User: The target is Asp3, an accessory Sec system protein from a bacterium of the Terrabacteria group, possibly just one domain of it. The binder is a nanobody.

Target: MSRASWTVFWNEYSSDTYLYGSQIDYEAKNNVHFKNELMPPGTIIKQWYSLTNYQAQRIEPSLPIIDGESKYRIKVNVETPDERGYLIRLVFLDRYEREAGDFTVRGKEAEFSCPLKTYSYRMQLINAGMKEFIFHSVIIEEI

Starting nanobody: QVQLVESGGGLVQPGRSLRLSCAASGYTISQSSMAWYRQAPGKQRELVASIYNGGITLYADSVKGRFTISRDNGKNTVYLQMNSLKPEDTAVYYCNVIASKYWGQGTQVTVSS

A model of the two together, with the target as the first chain:
Amino acid sequence: MSRASWTVFWNEYSSDTYLYGSQIDYEAKNNVHFKNELMPPGTIIKQWYSLTNYQAQRIEPSLPIIDGESKYRIKVNVETPDERGYLIRLVFLDRYEREAGDFTVRGKEAEFSCPLKTYSYRMQLINAGMKEFIFHSVIIEEI
Amino acid sequence: QVQLVESGGGLVQPGRSLRLSCAASGYTISQSSMAWYRQAPGKQRELVASIYNGGITLYADSVKGRFTISRDNGKNTVYLQMNSLKPEDTAVYYCNVIASKYWGQGTQVTVSS
Repeated sequence: MSRASWTVFWNEYSSDTYLYGSQIDYEAKNNVHFKNELMPPGTIIKQWYSLTNYQAQRIEPSLPIIDGESKYRIKVNVETPDERGYLIRLVFLDRYEREAGDFTVRGKEAEFSCPLKTYSYRMQLINAGMKEFIFHSVIIEEI
Repeated sequence: QVQLVESGGGLVQPGRSLRLSCAASGYTISQSSMAWYRQAPGKQRELVASIYNGGITLYADSVKGRFTISRDNGKNTVYLQMNSLKPEDTAVYYCNVIASKYWGQGTQVTVSS
């Protein structure tokens, strides 16, 4: 009966966050207020990783492990006046860190599976026109 | 091997239109996110338009309402329709597979009276 579910929060690693001109208030792990009126569309605001080289990067992985034989649901909990102002993009990588595919979430919920060659993946919050938002979480669950 | 080949650039008068094409070989674009960038002399390369897997499009503020990115998966080709061209659009335009090393050679667009 149980299915795996993971809640992904905004961690405070500066190396994976777009900081230039950004005002960020880390009120709680599930309530991060971000404002930047100057970032261009297409800017990656923040990136999360399923796998890191901790010795080289000093970043802990924050995405759950997934496999190519399962299907998943992603739920996006972001508040913004411009609901079309952001994208969530999953980038799937093979064991040589080459792009094996990607998936872009339109709206607040989508179902996905990954290519069978997938070794790791990244999640990107991409600016699509919004200037201010509150990030609560992204939920990834097995279905 | 992967190749991206841009075409359709040229010299045009302000207010006219051009359509750029980016033909891919050795790479299937139907499952990928693609972008057009441009670089004017002495300036940094900037995003013009992107089309993500699933059909979502983004545009630089300076081209919104005038430019349209699209693709034809049957021809493995990405397009940039450029209407109401301005002298400020003068640049070399590059096609790119987003977040990858795969770039085209560029095609020159010159908008001048």

What is the site like?

Model: It is a surface of strands edged by loops, where the target's nonpolar L87 and I126 lie near its polar R89, D102 and T104. Binder Y52 rests against L87, R89, T104 and I126, while I56 meets L87 and R106, and L58 meets L87 and A128. Binder S33 and N53 hydrogen-bond to target D102. Numbering runs sequentially along each chain, not by an antibody scheme.

All structures and binding effects here are computed, and none has been tested experimentally. Each mutant is compared with the parent sequence, meaning the best design so far.

User: What does L58->F do in CDR2?

Model: Predicted binding is reduced. Leucine sits against target L87 and A128, whereas the phenylalanine mutant has no reliable placement. The rigid ring may fit this nonpolar spot poorly.

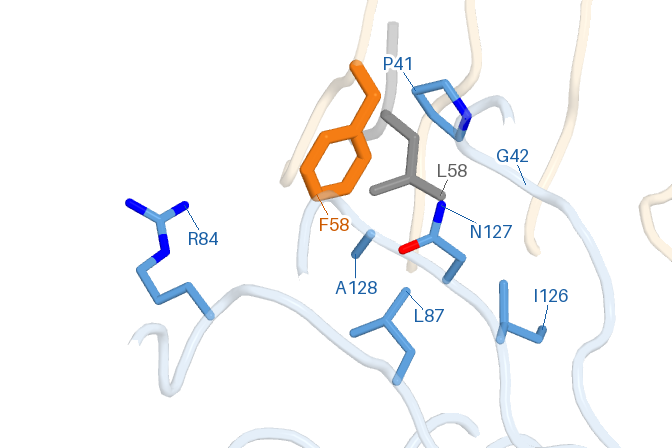
L58->F near target P41, L87 and A128, with the old side chain gray, the new one orange and target residues blue. Each close-up shows one of several predicted models, with close polar atoms joined by dashes; the discussion ignores those that don't recur across predictions.

User: And its neighbor, Y59->R?

Model: This swap is also computed to be unfavorable. The tyrosine only grazes target P41, and with arginine the complex is uncertain. So faint a contact does not explain the loss.

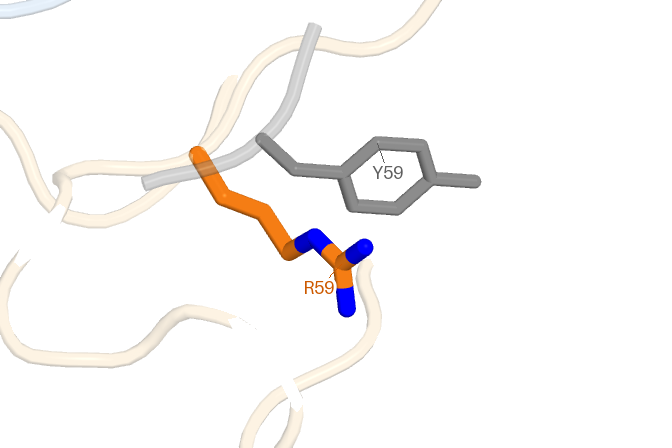
The Y59->R swap in the binder.

User: What about A99->S in CDR3?

Model: Predicted binding is improved. Alanine only brushes target R89, but serine hydrogen-bonds to it, apparently supplying an acceptor for the arginine with little added bulk. S99 joins the parent sequence.

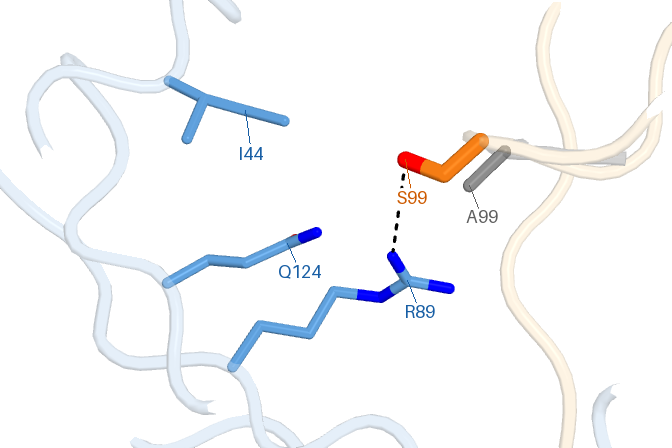
A99->S beside target I44, R89 and Q124.

User: Suppose S33->G, Y59->F and S99->N come together?

Model: The combination is computed to be strongly unfavorable. It removes the serine hydroxyls that bond to target D102 and R89, and no dependable binding arrangement emerges. No single swap can be blamed.

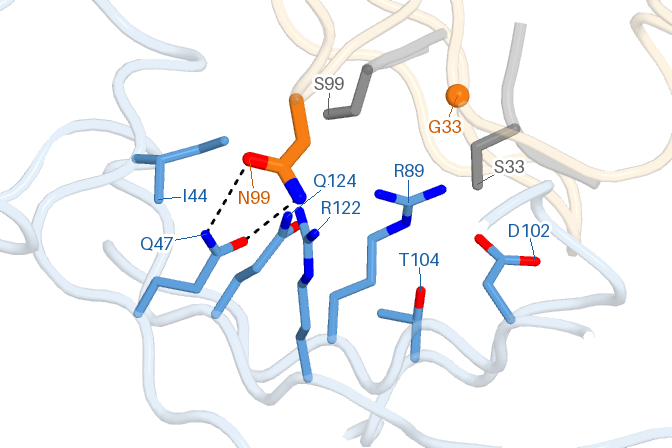
S99->N and S33->G with target R89, D102, T104 and Q124.

User: How does Y52->R fare?

Model: Predicted binding is greatly reduced. The tyrosine ring spans target L87, R89, T104 and I126, and the mutant finds no convincing position. Arginine probably covers that patch badly, and it would bring a positive charge near R89.

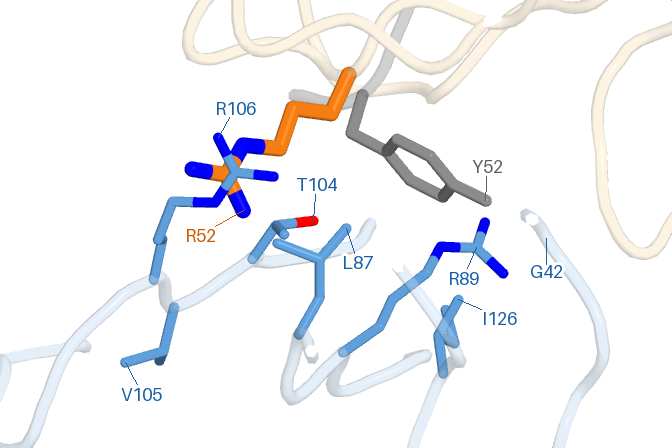
Y52->R, laid onto the parent's pose, with target L87, R89, T104 and I126.

User: And S99->I?

Model: Here too, predicted binding falls sharply. Isoleucine cannot make serine's side-chain hydrogen bond to target R89, and the modeled complex becomes unreliable. Since alanine does not bond there either, the branched bulk may be an additional problem.

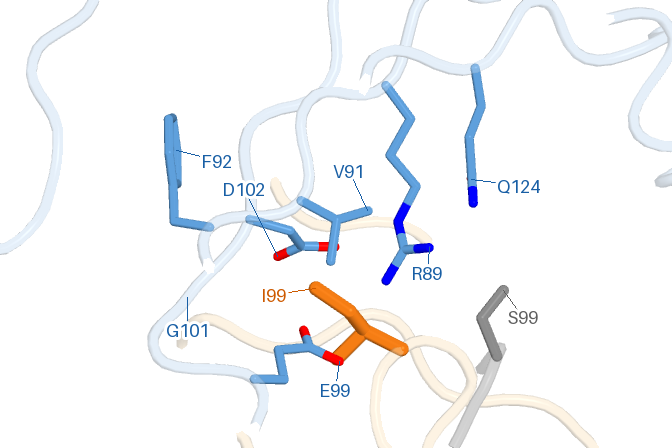
S99->I, laid onto the parent's pose, near target R89, D102 and Q124.

User: What happens with S33->N, Y52->I and I56->T together?

Model: They are computed to be highly unfavorable. The swaps alter a bonding partner of target D102, remove the central ring, and put a smaller, polar residue where isoleucine meets L87 and R106. The new contacts are uncertain, and the three effects cannot be separated.

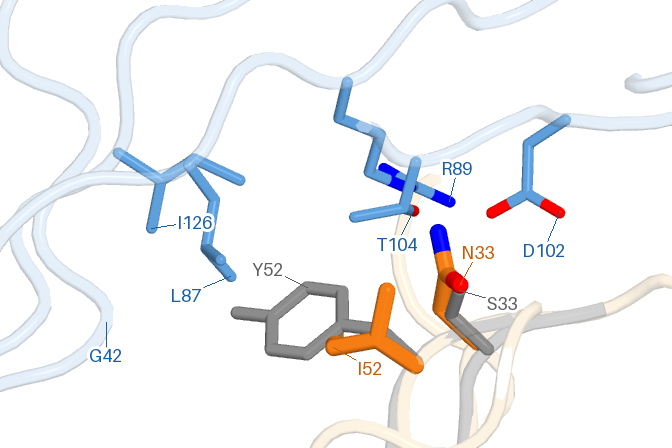
Y52->I and S33->N, laid onto the parent's pose, with target L87, R89, D102 and I126.

User: What does T28->P do in CDR1?

Model: It improves predicted binding. Neither residue keeps in touch with the target, so contacts offer no explanation, though proline might steady the loop by restricting its backbone. P28 is carried forward.

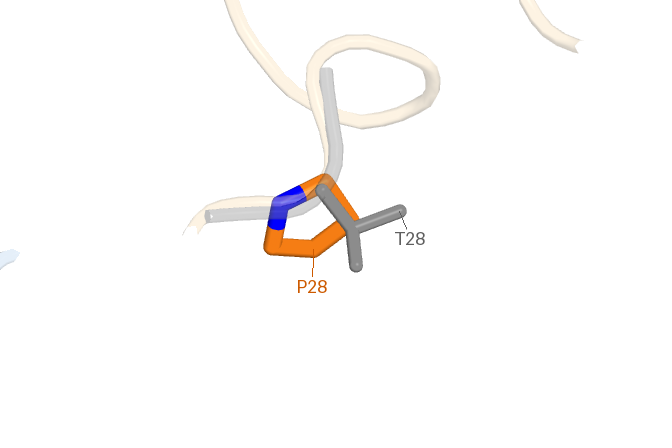
The T28->P swap in the binder.

User: And N53->T in CDR2?

Model: The swap is computed to be favorable. Asparagine hydrogen-bonds to the side chain and backbone of target D102. Threonine still bonds to D102, nestles against it, and adds bonds to both the side chain and backbone of T104. Its short, hydroxyl-bearing side chain seems well placed to link the two, and it enters the parent sequence.

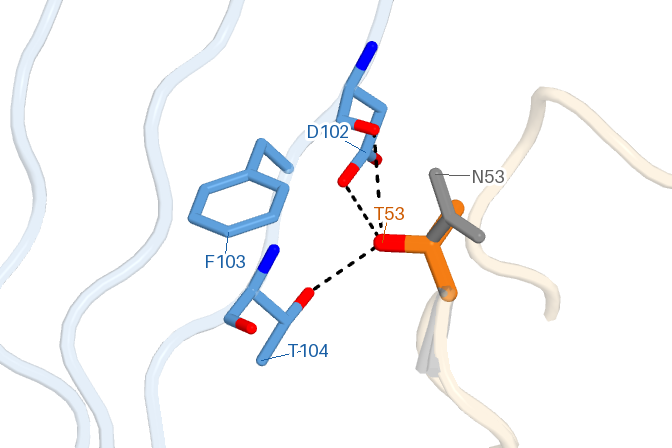
N53->T beside target D102, F103 and T104.

User: What about Y52->F?

Model: Predicted binding is much reduced. Phenylalanine touches the same target L87, R89, T104 and I126, and binder S32 even gains a hydrogen bond to target E99. Only a hydroxyl is removed, and the contacts do not account for the drop.

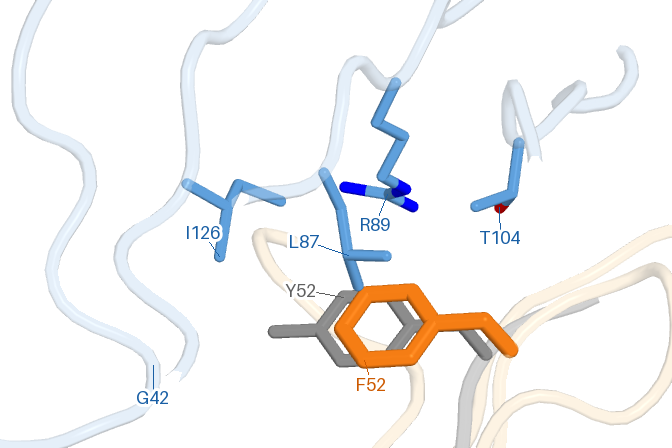
Y52->F among target L87, R89, T104 and I126.

User: How does S33->T compare with the parent sequence?

Model: It is computed to be very unfavorable. Threonine keeps the side-chain and backbone bonds to target D102 and adds one to R89. However, binder I98 no longer leans against R89, and S99 loses its bonds to R89 and Q124. The extra methyl may disturb how CDR3 sits around the arginine, so one new bond appears to cost more than it brings.

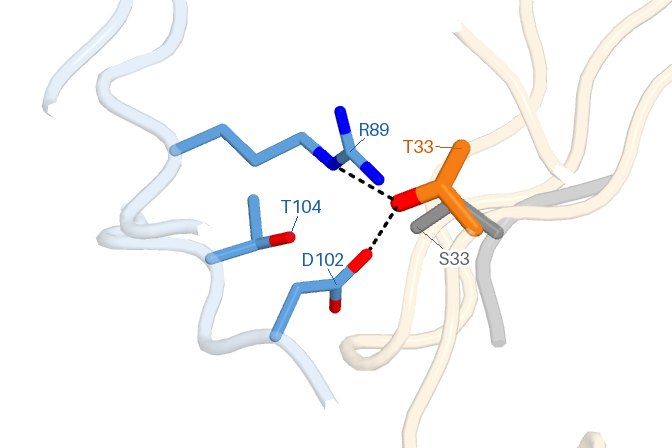
S33->T near target R89, D102 and T104.

User: Next door, what does M34->I do?

Model: Predicted binding improves. Neither side chain has a lasting target contact, but binder framework residue L47 now meets target G42. The effect is presumably indirect, perhaps through the nanobody's internal packing. I34 is kept.

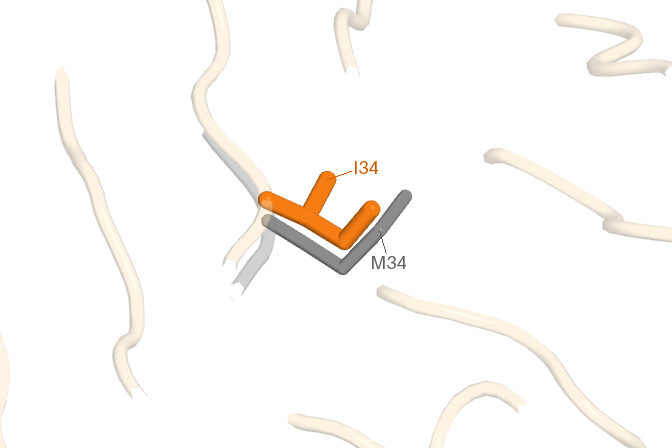
The M34->I swap in the binder.

User: And I98->V in CDR3?

Model: Predicted binding is essentially unchanged. Valine retains both the backbone hydrogen bond and the packing with target R89. Elsewhere, binder Q31 gains a backbone bond with D102, while S33 loses its contacts with R89 and L47 leaves G42. These shifts may offset each other, and I98 stays.

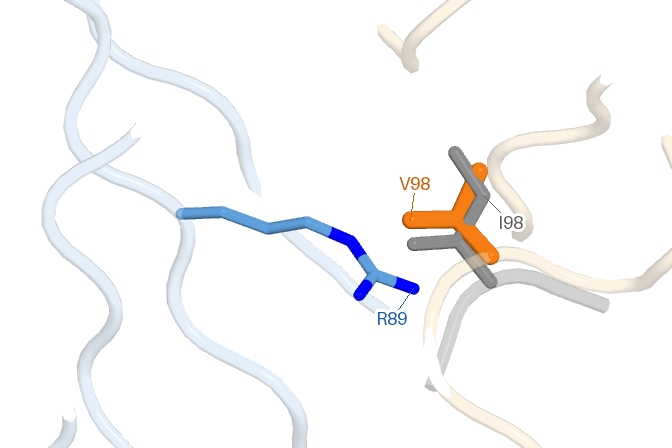
I98->V beside target R89.

User: What about Q31->N?

Model: It is computed to be about neutral. Both amides only skim target E99 and D102, so shortening the side chain probably has little to disturb. The parent sequence keeps Q31.

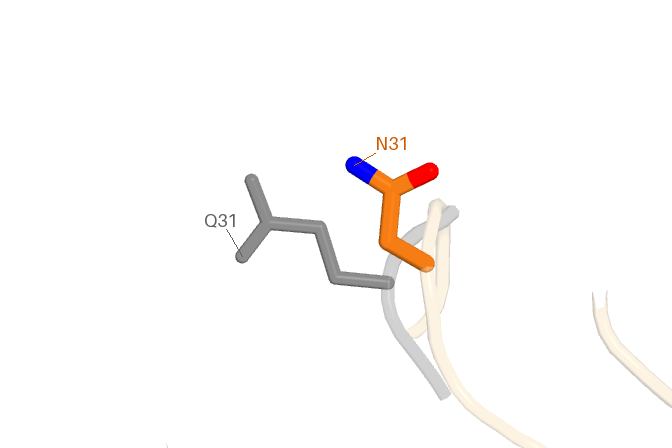
The Q31->N swap in the binder.

User: What does S33->A do?

Model: It leaves predicted binding roughly unchanged. The serine side chain's bonds to target R89 and D102 disappear, as does the bond from binder T53 to D102. Alanine still lies against R89 and bonds to D102 through its backbone. Given the threonine result, small size seems to matter more here than the hydroxyl. S33 remains.

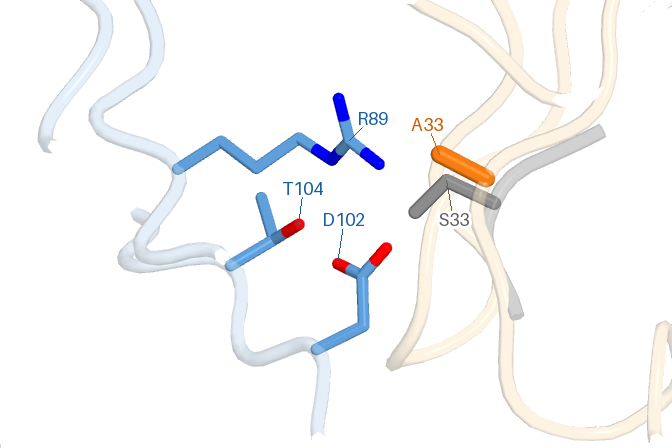
S33->A near target R89, D102 and T104.

User: And L58->T?

Model: Predicted binding is reduced. In the current parent sequence, leucine contacts target P41 and A128, and threonine reaches both as well. The shorter, more polar side chain may bury that surface less effectively. With phenylalanine also unfavorable, leucine's size and shape appear to suit the spot.

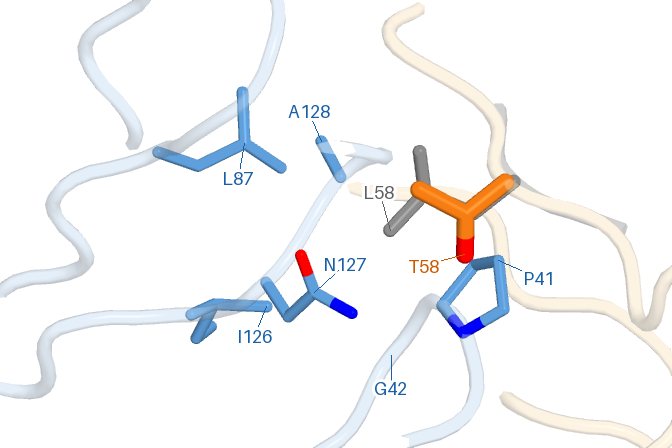
L58->T near target P41, L87 and A128.

User: What about Y27->F, Y52->F and Y59->S together?

Model: This mutant is computed to be favorable and becomes the parent sequence. Binder Y27 touches and hydrogen-bonds to target E99, whereas F27 has no consistent contact. F52 covers the same residues as tyrosine, and S59 grazes P41 as before. These contacts do not explain the gain, and no one swap earns the credit. Y52->F alone is strongly unfavorable in an earlier parent, so its effect seems to depend on the surrounding sequence.

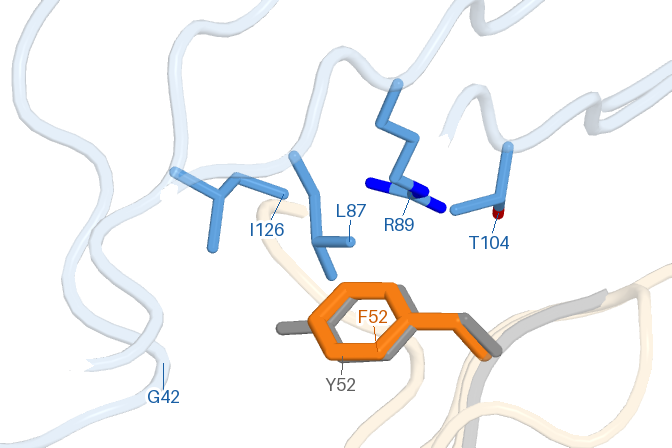
Y52->F with target L87, R89, T104 and I126.

User: Which design is best overall?

Model: That last mutant, which carries Y27->F, T28->P, M34->I, Y52->F, N53->T, Y59->S and A99->S. Its predicted binding is greatly improved over the start, and its interface is modeled with confidence.

Final nanobody: QVQLVESGGGLVQPGRSLRLSCAASGFPISQSSIAWYRQAPGKQRELVASIFTGGITLSADSVKGRFTISRDNGKNTVYLQMNSLKPEDTAVYYCNVISSKYWGQGTQVTVSS

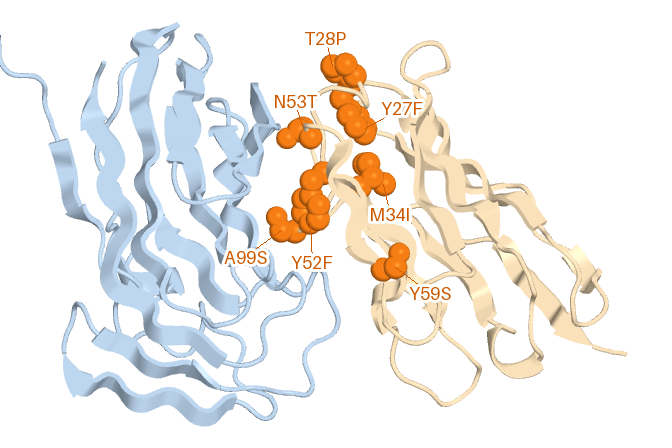
The final complex, with the target pale blue, the binder pale orange and side chains that differ from the start as orange spheres.

User: So what does this target want from a binder?

Model: The predictions favor an aromatic ring at binder position 52, across target L87, R89, T104 and I126, with the choice of tyrosine or phenylalanine depending on context. Aliphatic side chains surround it: I56 against L87 and R106, L58 against P41 and A128, and L47 against G42.

At the polar part of the site, they favor compact residues: T53 bonding to D102 and T104, S99 bonding to R89 and Q124, and serine or alanine at 33 with its backbone bonded to D102. Isoleucine or valine at 98 holds R89 through packing and a backbone bond. P28 and I34 help predicted binding without steady contacts of their own.

The predictions argue against branched side chains at 33 and 99, arginine at 52 or 59, and phenylalanine or threonine in place of L58.